# A minibinder on the helices and loops of an adenosylcobinamide kinase

The surface this binder covers is made of helices and neighbouring loops, with aromatic, aliphatic and charged side chains lying close together. It belongs to the bifunctional adenosylcobinamide kinase/adenosylcobinamide-phosphate guanylyltransferase of Bacillaceae. The binder is a helical protein of 93 residues. All structures and binding effects described here are computed, not measured.

Target sequence: MHVVTGGAYNGKKVWVKETYSSQLTDKSLWFNCYEETCPIHFSFDRSHFMIVIEGIEEALRHFLKREETGSAKEFFHLYVEPLLAWEKADDKRQCVLIGTDITKGLVPMDKEERKWRDETGRLLQLCVSEATDVTIVWFGLAQTIKGGKS

Starting binder: SELKREARQALENFLAAYGFSEEDERRALEIMRELLSREPSGVDVESISREELVERVADYFRRRGLSEDFLAKFRRHLHYAGRLAKLLYRLSQ

Predicted complex (target, then binder):
């Protein structure tokens, strides 16, 4: 699993599209969670070889609003872990998670926004711990901090 | 309902992720389709522990012939999917 993170508008999407251009085919799936509001609609099967989740923090936001006691741990085990299992079952498969690091900047005034910020941090830690590759994108510059993809 | 669609999609993703036998996959989808055609009972699920709820739902699938390999992974998923486990239990009653 390749985790691609950084601040908002830092070129994460463009970097992933360029890096994986040869693997982004009609057998790839790209979930844009800024347009797709429910993480439970991540539909995939064995016919796909590439899955990209753009905006994993937004999918988490939707999950937390729907779950009375929802957490990043529950989201991870319910939606991320199946992607890991799918990827591990075939060497041709690749999963890419694009997530905005929202733990930087001003402290949110709203309780729900603070919960979302904290849980996004926890989710990214869980994803990074399972990832083979981690890349930070800053203003169009990418640094791989785990693994060897360059 | 939206929760029923969520349950179906979660099962389909679960089956795609782990690659069970054709028999387990066919049987699991058949059971899910059957359960989702029903109305949920009024049974009180809030008094049932997560662990017991998971075992009751897993036992329903076990009695319908799912393998122990399927059930072991299914229990783990149901443990983190409390709303879906509650729905499946109410549909099975």
């Amino acid at each position: 699993m390749h985790v691609v993170t950084g601040g908002a508008y830092n070129g994460k999407k463009v970097w992933v599209k360029e890096t994986y251009s040869s693997q982004l085919t009609d057998k790839s799936l790209w979930f844009n969670c800024y347009e797709e509001t429910c993480p439970i609609h991540f539909s995939f099967d064995r016919s796909h070889f590439m899955i990209v989740i753009e905006g994993i923090e937004e999918a988490l936001r939707h999950f937390l609003k729907r779950e009375e006691t929802g957490s990043a741990k529950e989201f991870f085990h319910l939606y991320v872990e199946p992607l890991l299992a799918w990827e591990k079952a075939d060497d041709k498969r690749q999963c890419v998670l694009i997530g905005t690091d929202i733990t930087k900047g001003l402290v949110p005034m709203d309780k729900e926004e603070r919960k979302w910020r904290d849980e996004t941090g926890r989710l990214l830690q869980l994803c990074v711990s399972e990832a083979t590759d981690v890349t930070i994108v800053w203003f169009g510059l990418a640094q791989t901090i785990k693994g060897g993809k360059s | 309902s939206e929760l029923k669609r969520e349950a179906r999609q979660a099962l389909e993703n679960f089956l795609a992720a782990y690659g069970f036998s054709e028999e387990d996959e066919r049987r699991a989808l058949e059971i899910m389709r059957e359960l989702l055609s029903r109305e949920p009972s009024g049974v009180d699920v809030e008094s049932i522990s997560r662990e017991e709820l998971v075992e009751r739902v897993a036992d329903y699938f076990r009695r319908r012939g799912l393998s122990e390999d399927f059930l072991a992974k299914f229990r783990r998923h149901l443990h983190y999917a409390g709303r879906l486990a509650k729905l499946l239990y109410r549909l099975s009653q």

Each candidate is made from the parent sequence, meaning the best design so far, and is compared with it.

## Polar side chains of helices 1 and 4

The first candidate changes binder Glu2 to Gln and Phe20 to Glu, and predicted binding moves in neither direction. Position 2, in helix 1, goes from having no lasting contact to grazing target Arg66, while loop position 20 only brushes target Arg46 with either side chain. Binder Tyr18 gains packing on target Pro82, and the backbone of binder Gly19 bonds to target Arg46, without evident benefit. The parent sequence stays.

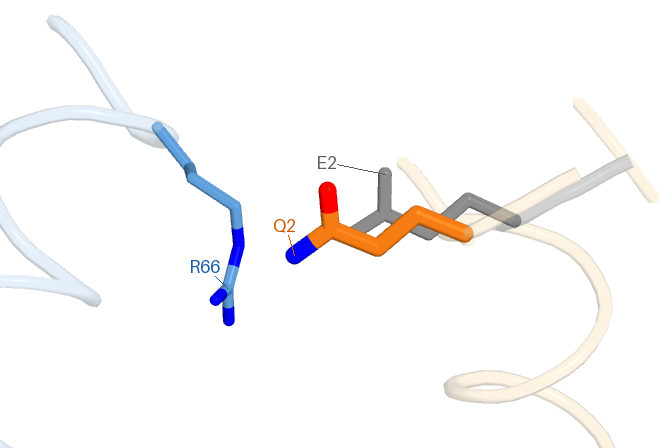
Binder Glu2 to Gln beside target Arg66, with the old side chain in gray, the new one in orange and the target residue in blue. In every panel, a dashed line is a polar contact in that particular model; the description keeps to bonds found in a majority of the models.

Change binder Arg76 to Phe and the result is a steep decline in predicted binding. The arginine, on helix 4, forms a salt bridge with target Glu81, which a phenyl ring cannot do. That loss is a plausible cause, although the candidate cannot be placed reliably on the target.

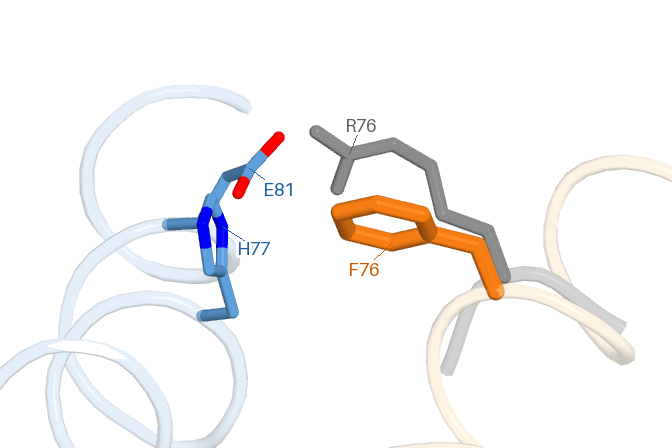
Binder Arg76 to Phe, with target His77 and Glu81.

With binder Glu6 changed to Ile and Gln9 to His, the candidate is predicted to bind far more loosely than the parent sequence. In the parent's helix 1, Glu6 lies against target Ile40 and pairs with target Arg66, while Gln9 touches and hydrogen-bonds to target Ser43. No dependable bound structure emerges, and the effects of the two changes cannot be separated.

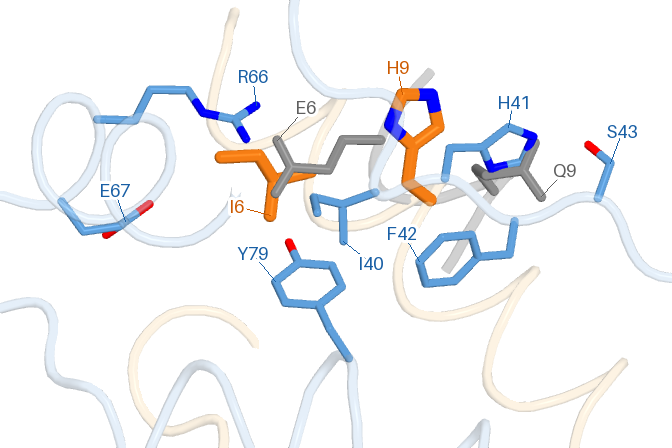
Binder Glu6 to Ile and Gln9 to His, near target Ile40, Ser43 and Arg66.

Glu6 to Leu, placed alone in the parent sequence, shifts modelled binding sharply for the worse. The binder's placement again becomes uncertain. Leucine could in principle pack against target Ile40, but it offers target Arg66 no polar group, which suggests that a purely hydrocarbon side chain is a poor match here.

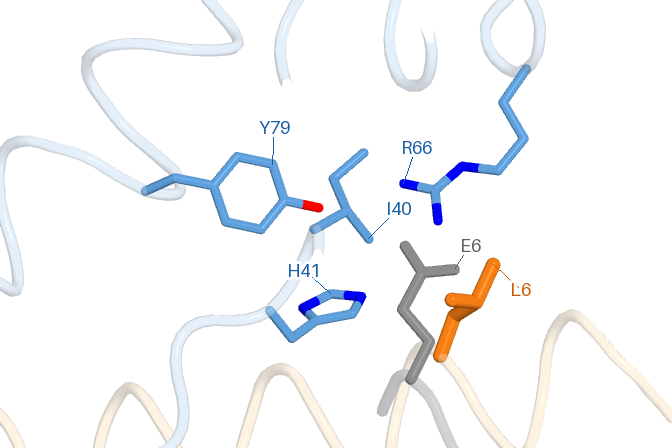
Binder Glu6 to Leu, with target Ile40, His41, Arg66 and Tyr79.

## Helix 1 and the surface around target Tyr79

For binder Glu6 to Leu combined with Ala17 to Ile, the direction of predicted binding is steeply downward. Ala17 rests on target Pro82 in the parent sequence, and the candidate has no trustworthy bound arrangement. Since Leu6 is already damaging alone, this shows only that Ile17 does not rescue it.

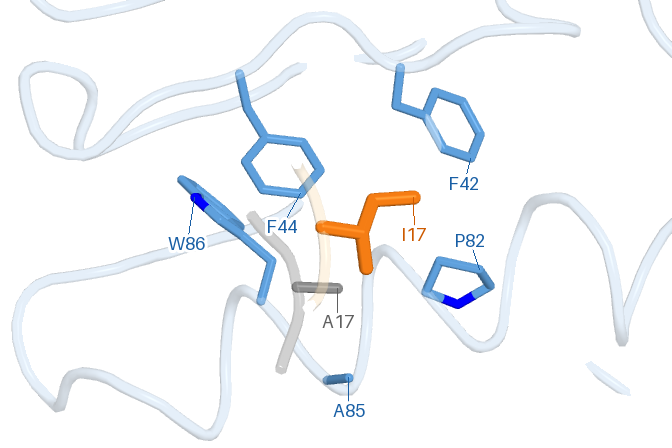
Binder Ala17 to Ile, near target Phe44, Pro82, Ala85 and Trp86.

Introduce Ala10 to His in the binder and predicted binding improves. Alanine makes no stable contact from this point on helix 1, whereas the histidine ring reaches target Leu78 and Tyr79, probably covering surface that a methyl group leaves open. A hydrogen bond also appears between the backbones of binder Ala17 and target Trp86. His10 is carried forward.

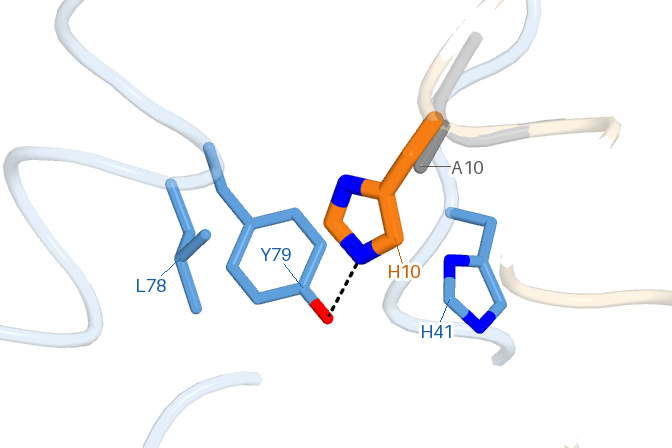
Binder Ala10 to His, with target His41, Leu78 and Tyr79.

A candidate with binder Asn13 changed to Phe and Ser21 to Asp is predicted to bind far more tightly than the parent sequence. Asn13 hydrogen-bonds to the backbone of target Phe42 and leans on target Phe44. Phenylalanine gives up that bond and settles among target Phe42, Phe44, Tyr79, Pro82 and Leu83, a hydrophobic pocket between loop and helix.

Nearby, binder Gln9 switches from target Ser43 to His41, binder Tyr18 gains target Pro82, and binder Ala16 leaves target Asp45. Loop position 21 has no persistent contact before or after, so burial of the ring is the likelier cause, though neither change is tested alone. Both enter the parent sequence.

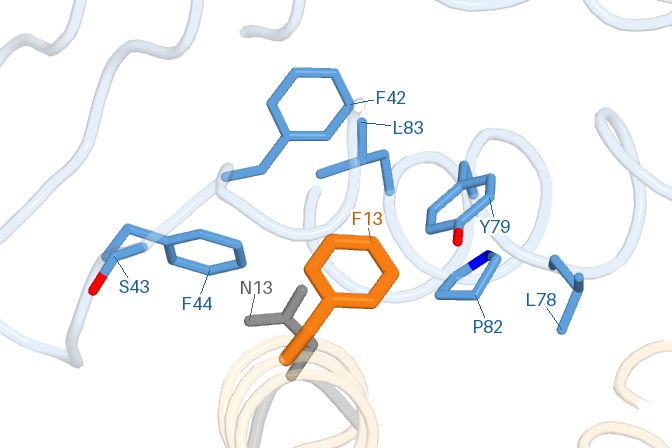
Binder Asn13 to Phe, among target Phe42, Phe44, Tyr79, Pro82 and Leu83.

Gln9 to Asp and Phe13 to Ile, placed in this new parent sequence, shift computed binding very unfavorably. Asp9 keeps the hydrogen bond and packing with target His41. Ile13 touches target His41, Phe42 and Phe44 in the loop but no longer reaches the helical side of the pocket. Binder Ala17 gains target Phe44, while binder Tyr18 loses target Pro82. An underfilled pocket is a reasonable explanation, but the new charge at position 9 may contribute.

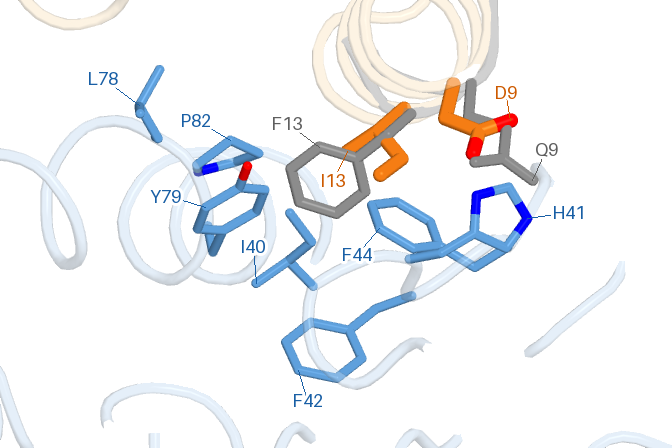
Binder Phe13 to Ile and Gln9 to Asp, near target His41, Phe42, Phe44 and Tyr79.

## Along the target helix from His77 to Ala85

For binder Arg76 to Lys, predicted binding shows no clear movement. Lysine keeps the salt bridge to target Glu81 but not the hydrogen bond to target His77, and binder Ala81 loses its packing on target Leu78. Set beside the phenylalanine result, this suggests that positive charge is what counts at position 76. The parent sequence retains arginine.

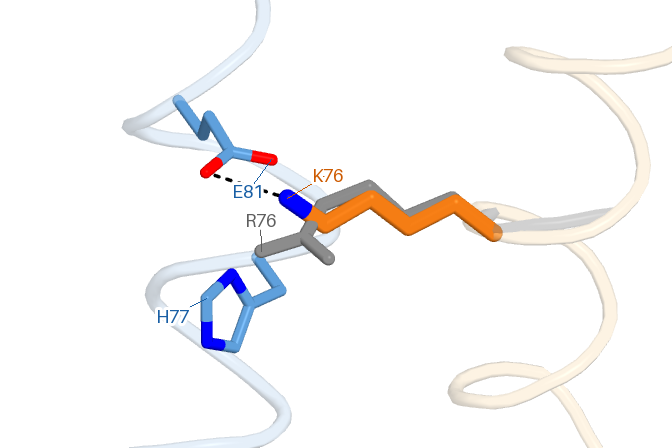
Binder Arg76 to Lys, with target His77 and Glu81.

Change binder Tyr18 to Met and what follows is a decline in predicted binding. Both side chains lie on target Pro82 and Ala85, so their partners do not explain the difference, though a rigid ring may cover them better than a flexible chain. Elsewhere, binder His10 loses a hydrogen bond to target Tyr79, binder Ala81 comes off target Leu78, and binder Glu6 is no longer close to the like charge of target Glu67. Tyr18 stays.

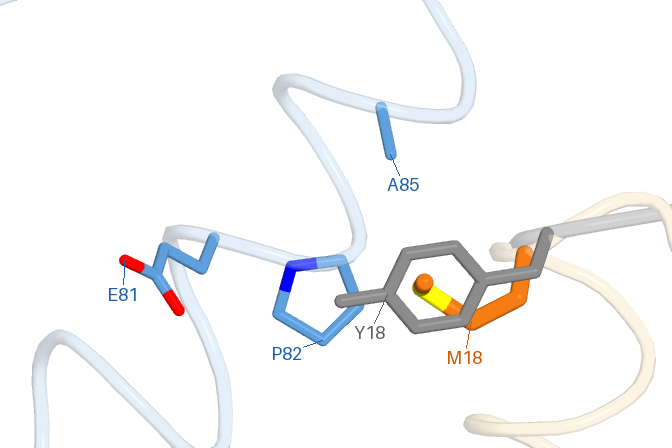
Binder Tyr18 to Met, with target Glu81, Pro82 and Ala85.

With the binder's own His77 changed to Val and Ala81 to Gly, binding is expected to be tighter than in the parent sequence. Both old residues, in helix 4 and the following loop, press on target Leu78, and their smaller replacements only skim it. The hydrogen bond from binder His10 to target Tyr79 also disappears. These losses do not account for the gain; relief of crowding is one possibility. Both changes are carried forward, with neither singled out as the cause.

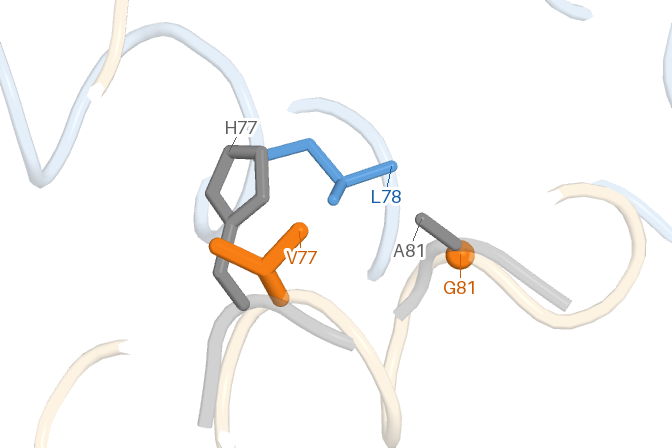
Binder His77 to Val and Ala81 to Gly, beside target Leu78.

## Helix 1 against target Phe44 and Pro82

Ala17 to His, placed in the parent sequence, shifts predicted binding far downward. Alanine sits directly against target Pro82, and the histidine candidate yields no reliable complex. The likely reading is that the space suits a methyl group but not a bulky, polar ring.

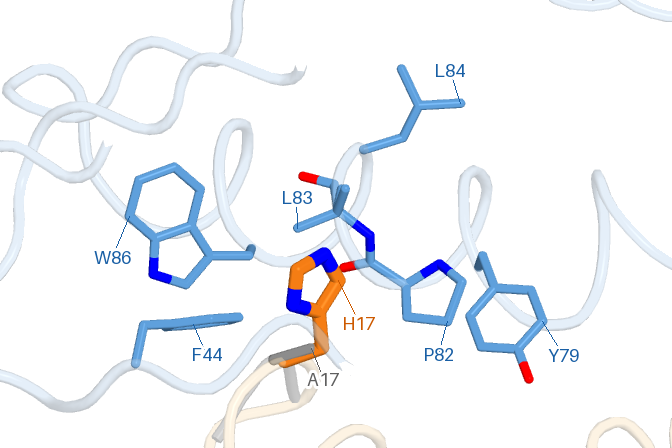
Binder Ala17 to His, laid onto the earlier design's pose, near target Phe44, Pro82, Leu83 and Trp86.

For binder Ala16 to Val together with Tyr18 to Leu, the computed direction of binding is sharply down. Val16 keeps the contact with target Phe44 and adds target Asp45, while Leu18 loses target Pro82 and scarcely reaches Ala85. Lost aromatic cover would agree with the methionine result, but valine also favors helices less than alanine does, so either change could be responsible.

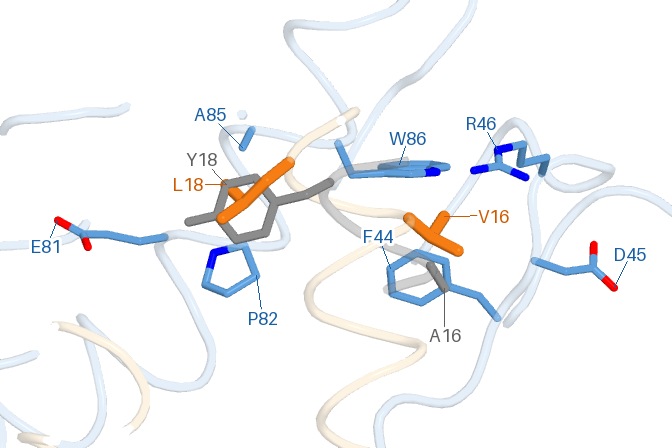
Binder Ala16 to Val and Tyr18 to Leu, near target Phe44, Asp45, Pro82 and Ala85.

Introduce Phe13 to His in the binder and the result is a large fall in modelled binding. Histidine touches target His41, Phe44 and Pro82 but gives up Phe42, Tyr79 and Leu83. Farther off, binder Arg83 loses its packing on target Arg66, and binder Glu6 parts from target Glu67. A flat ring alone seems insufficient: the pocket appears to need the size and hydrophobicity of phenylalanine, which is retained.

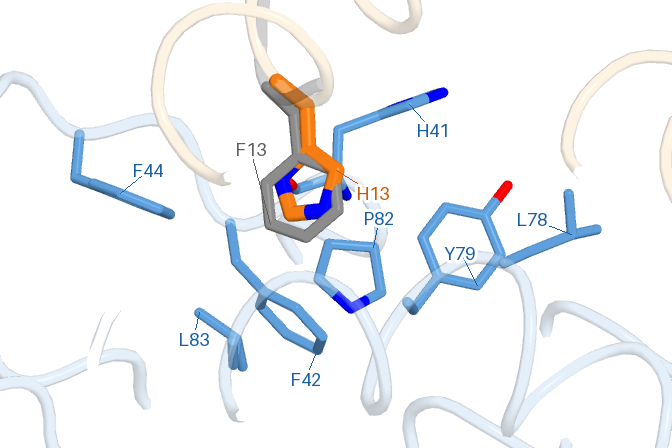
Binder Phe13 to His, among target His41, Phe42, Phe44, Tyr79, Pro82 and Leu83.

## The edge at target Arg66 and Glu67

The candidate with binder Glu6 changed to Tyr and Phe20 to Gln is predicted to bind much more loosely than the parent sequence. Glu6 rests on target His41 and pairs with target Arg66, close to the like charge of target Glu67. Tyrosine instead lies against target Ile40 and Arg66 and hydrogen-bonds to target Tyr79, while Gln20 turns a glancing contact with target Arg46 into a backbone hydrogen bond. Binder Arg83, however, loses its salt bridge to target Glu67. The bulky ring may disturb this charged edge, though its effect is not isolated.

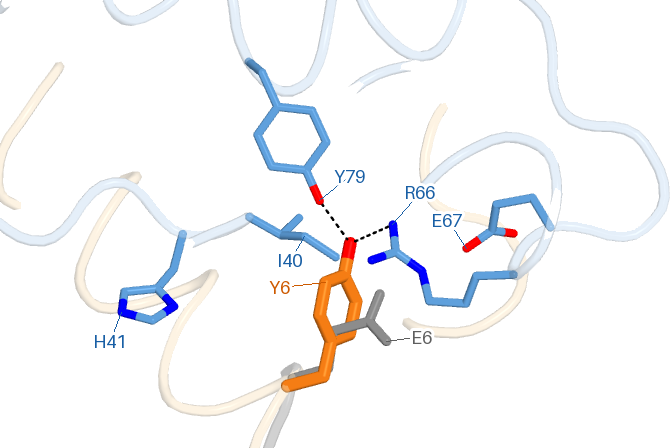
Binder Glu6 to Tyr, near target Ile40, Arg66, Glu67 and Tyr79.

Glu6 to Gln, placed in the parent sequence, leaves predicted binding about where it was. Glutamine only brushes target Arg66, giving up the salt bridge and the packing on target His41 but also removing the repulsion from target Glu67. These effects may cancel. The earlier cost of leucine, in a different parent sequence, may therefore reflect polarity or shape more than charge. Glu6 stays.

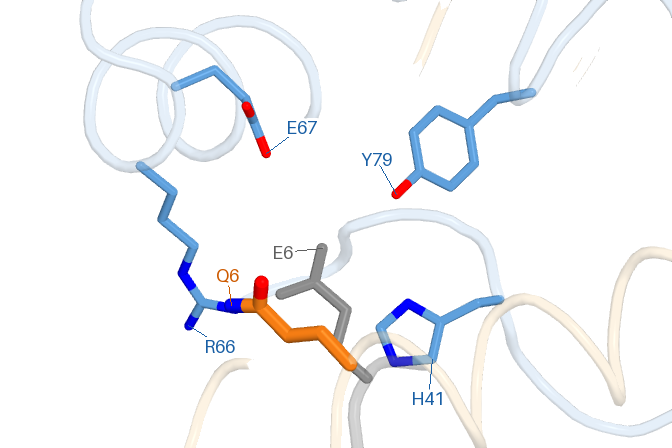
Binder Glu6 to Gln, with target His41, Arg66, Glu67 and Tyr79.

For binder Tyr80 to Phe with Arg83 to Tyr, predicted binding heads downward. Tyr80, on helix 4, spreads over target Lys73, Glu74, His77 and Leu78, of which phenylalanine keeps only His77 and Leu78. Arg83, on helix 5, lies against target Arg66 and Glu67 and pairs with the latter, whereas tyrosine merely touches Glu67. Binder Glu6 also moves away from that glutamate. Both changes remove contacts, so either could contribute.

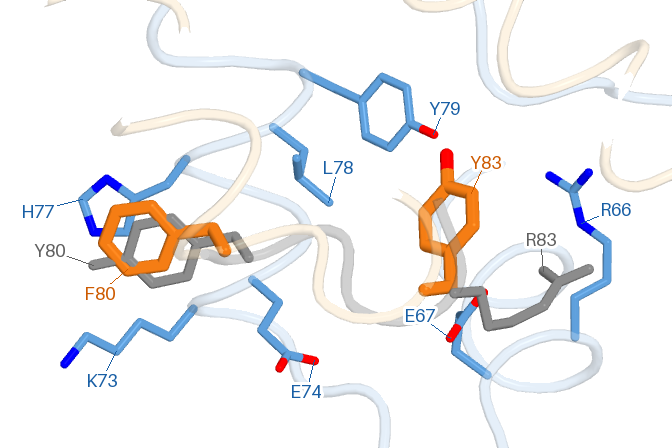
Binder Tyr80 to Phe and Arg83 to Tyr, near target Arg66, Glu67, Lys73, Glu74, His77 and Leu78.

Change only binder Arg83 to Tyr and predicted binding again declines. The ring touches target Glu67 without the salt bridge or the packing on target Arg66, and binder Glu6 again loses its proximity to target Glu67. This change is enough to weaken the prediction, probably through the lost charge pair, which leaves the worth of the Tyr80 hydroxyl unsettled. Arg83 is retained.

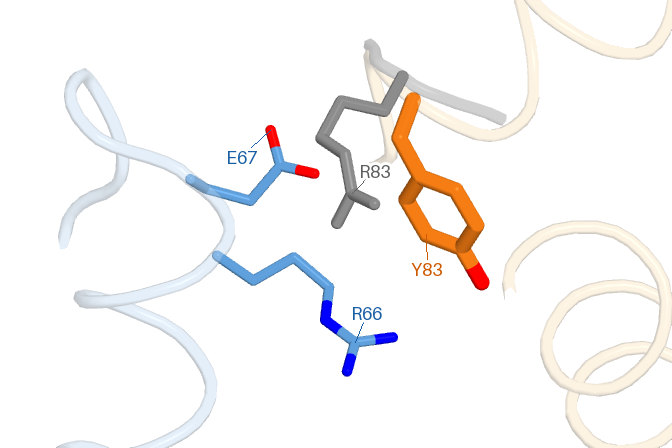
Binder Arg83 to Tyr, with target Arg66 and Glu67.

## The interface as a whole

The best design carries Ala10 to His, Asn13 to Phe, Ser21 to Asp, His77 to Val and Ala81 to Gly. It is predicted to bind far better than the starting binder, and its interface is modelled with confidence.

Final binder: SELKREARQHLEFFLAAYGFDEEDERRALEIMRELLSREPSGVDVESISREELVERVADYFRRRGLSEDFLAKFRRVLHYGGRLAKLLYRLSQ

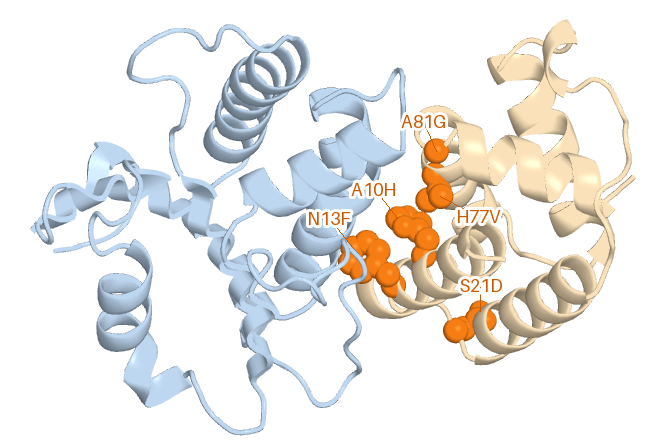
The final complex, with the target in pale blue, the binder in pale orange and side chains that differ from the start as orange spheres.

The predictions favor an interface centred on binder helix 1. Phenylalanine at position 13 fills the pocket between target Phe42, Phe44 and the neighbouring helix, supported by histidine at 10 on target Leu78 and Tyr79 and by tyrosine at 18 on target Pro82 and Ala85. Alanine is preferred at binder position 17 and, on weaker evidence, at 16. The smaller pair of valine and glycine is favored at binder positions 77 and 81.

Around this core, the predictions favor a positive side chain at binder position 76 facing target Glu81, arginine at 83 facing target Glu67, and a flexible polar residue, glutamate or glutamine, at 6. In the binder, they argue against hydrophobic replacements at 6, a smaller or more polar residue at 13, bulk at 17, an aliphatic chain at 18, and aromatic rings in place of the charges at 76 and 83.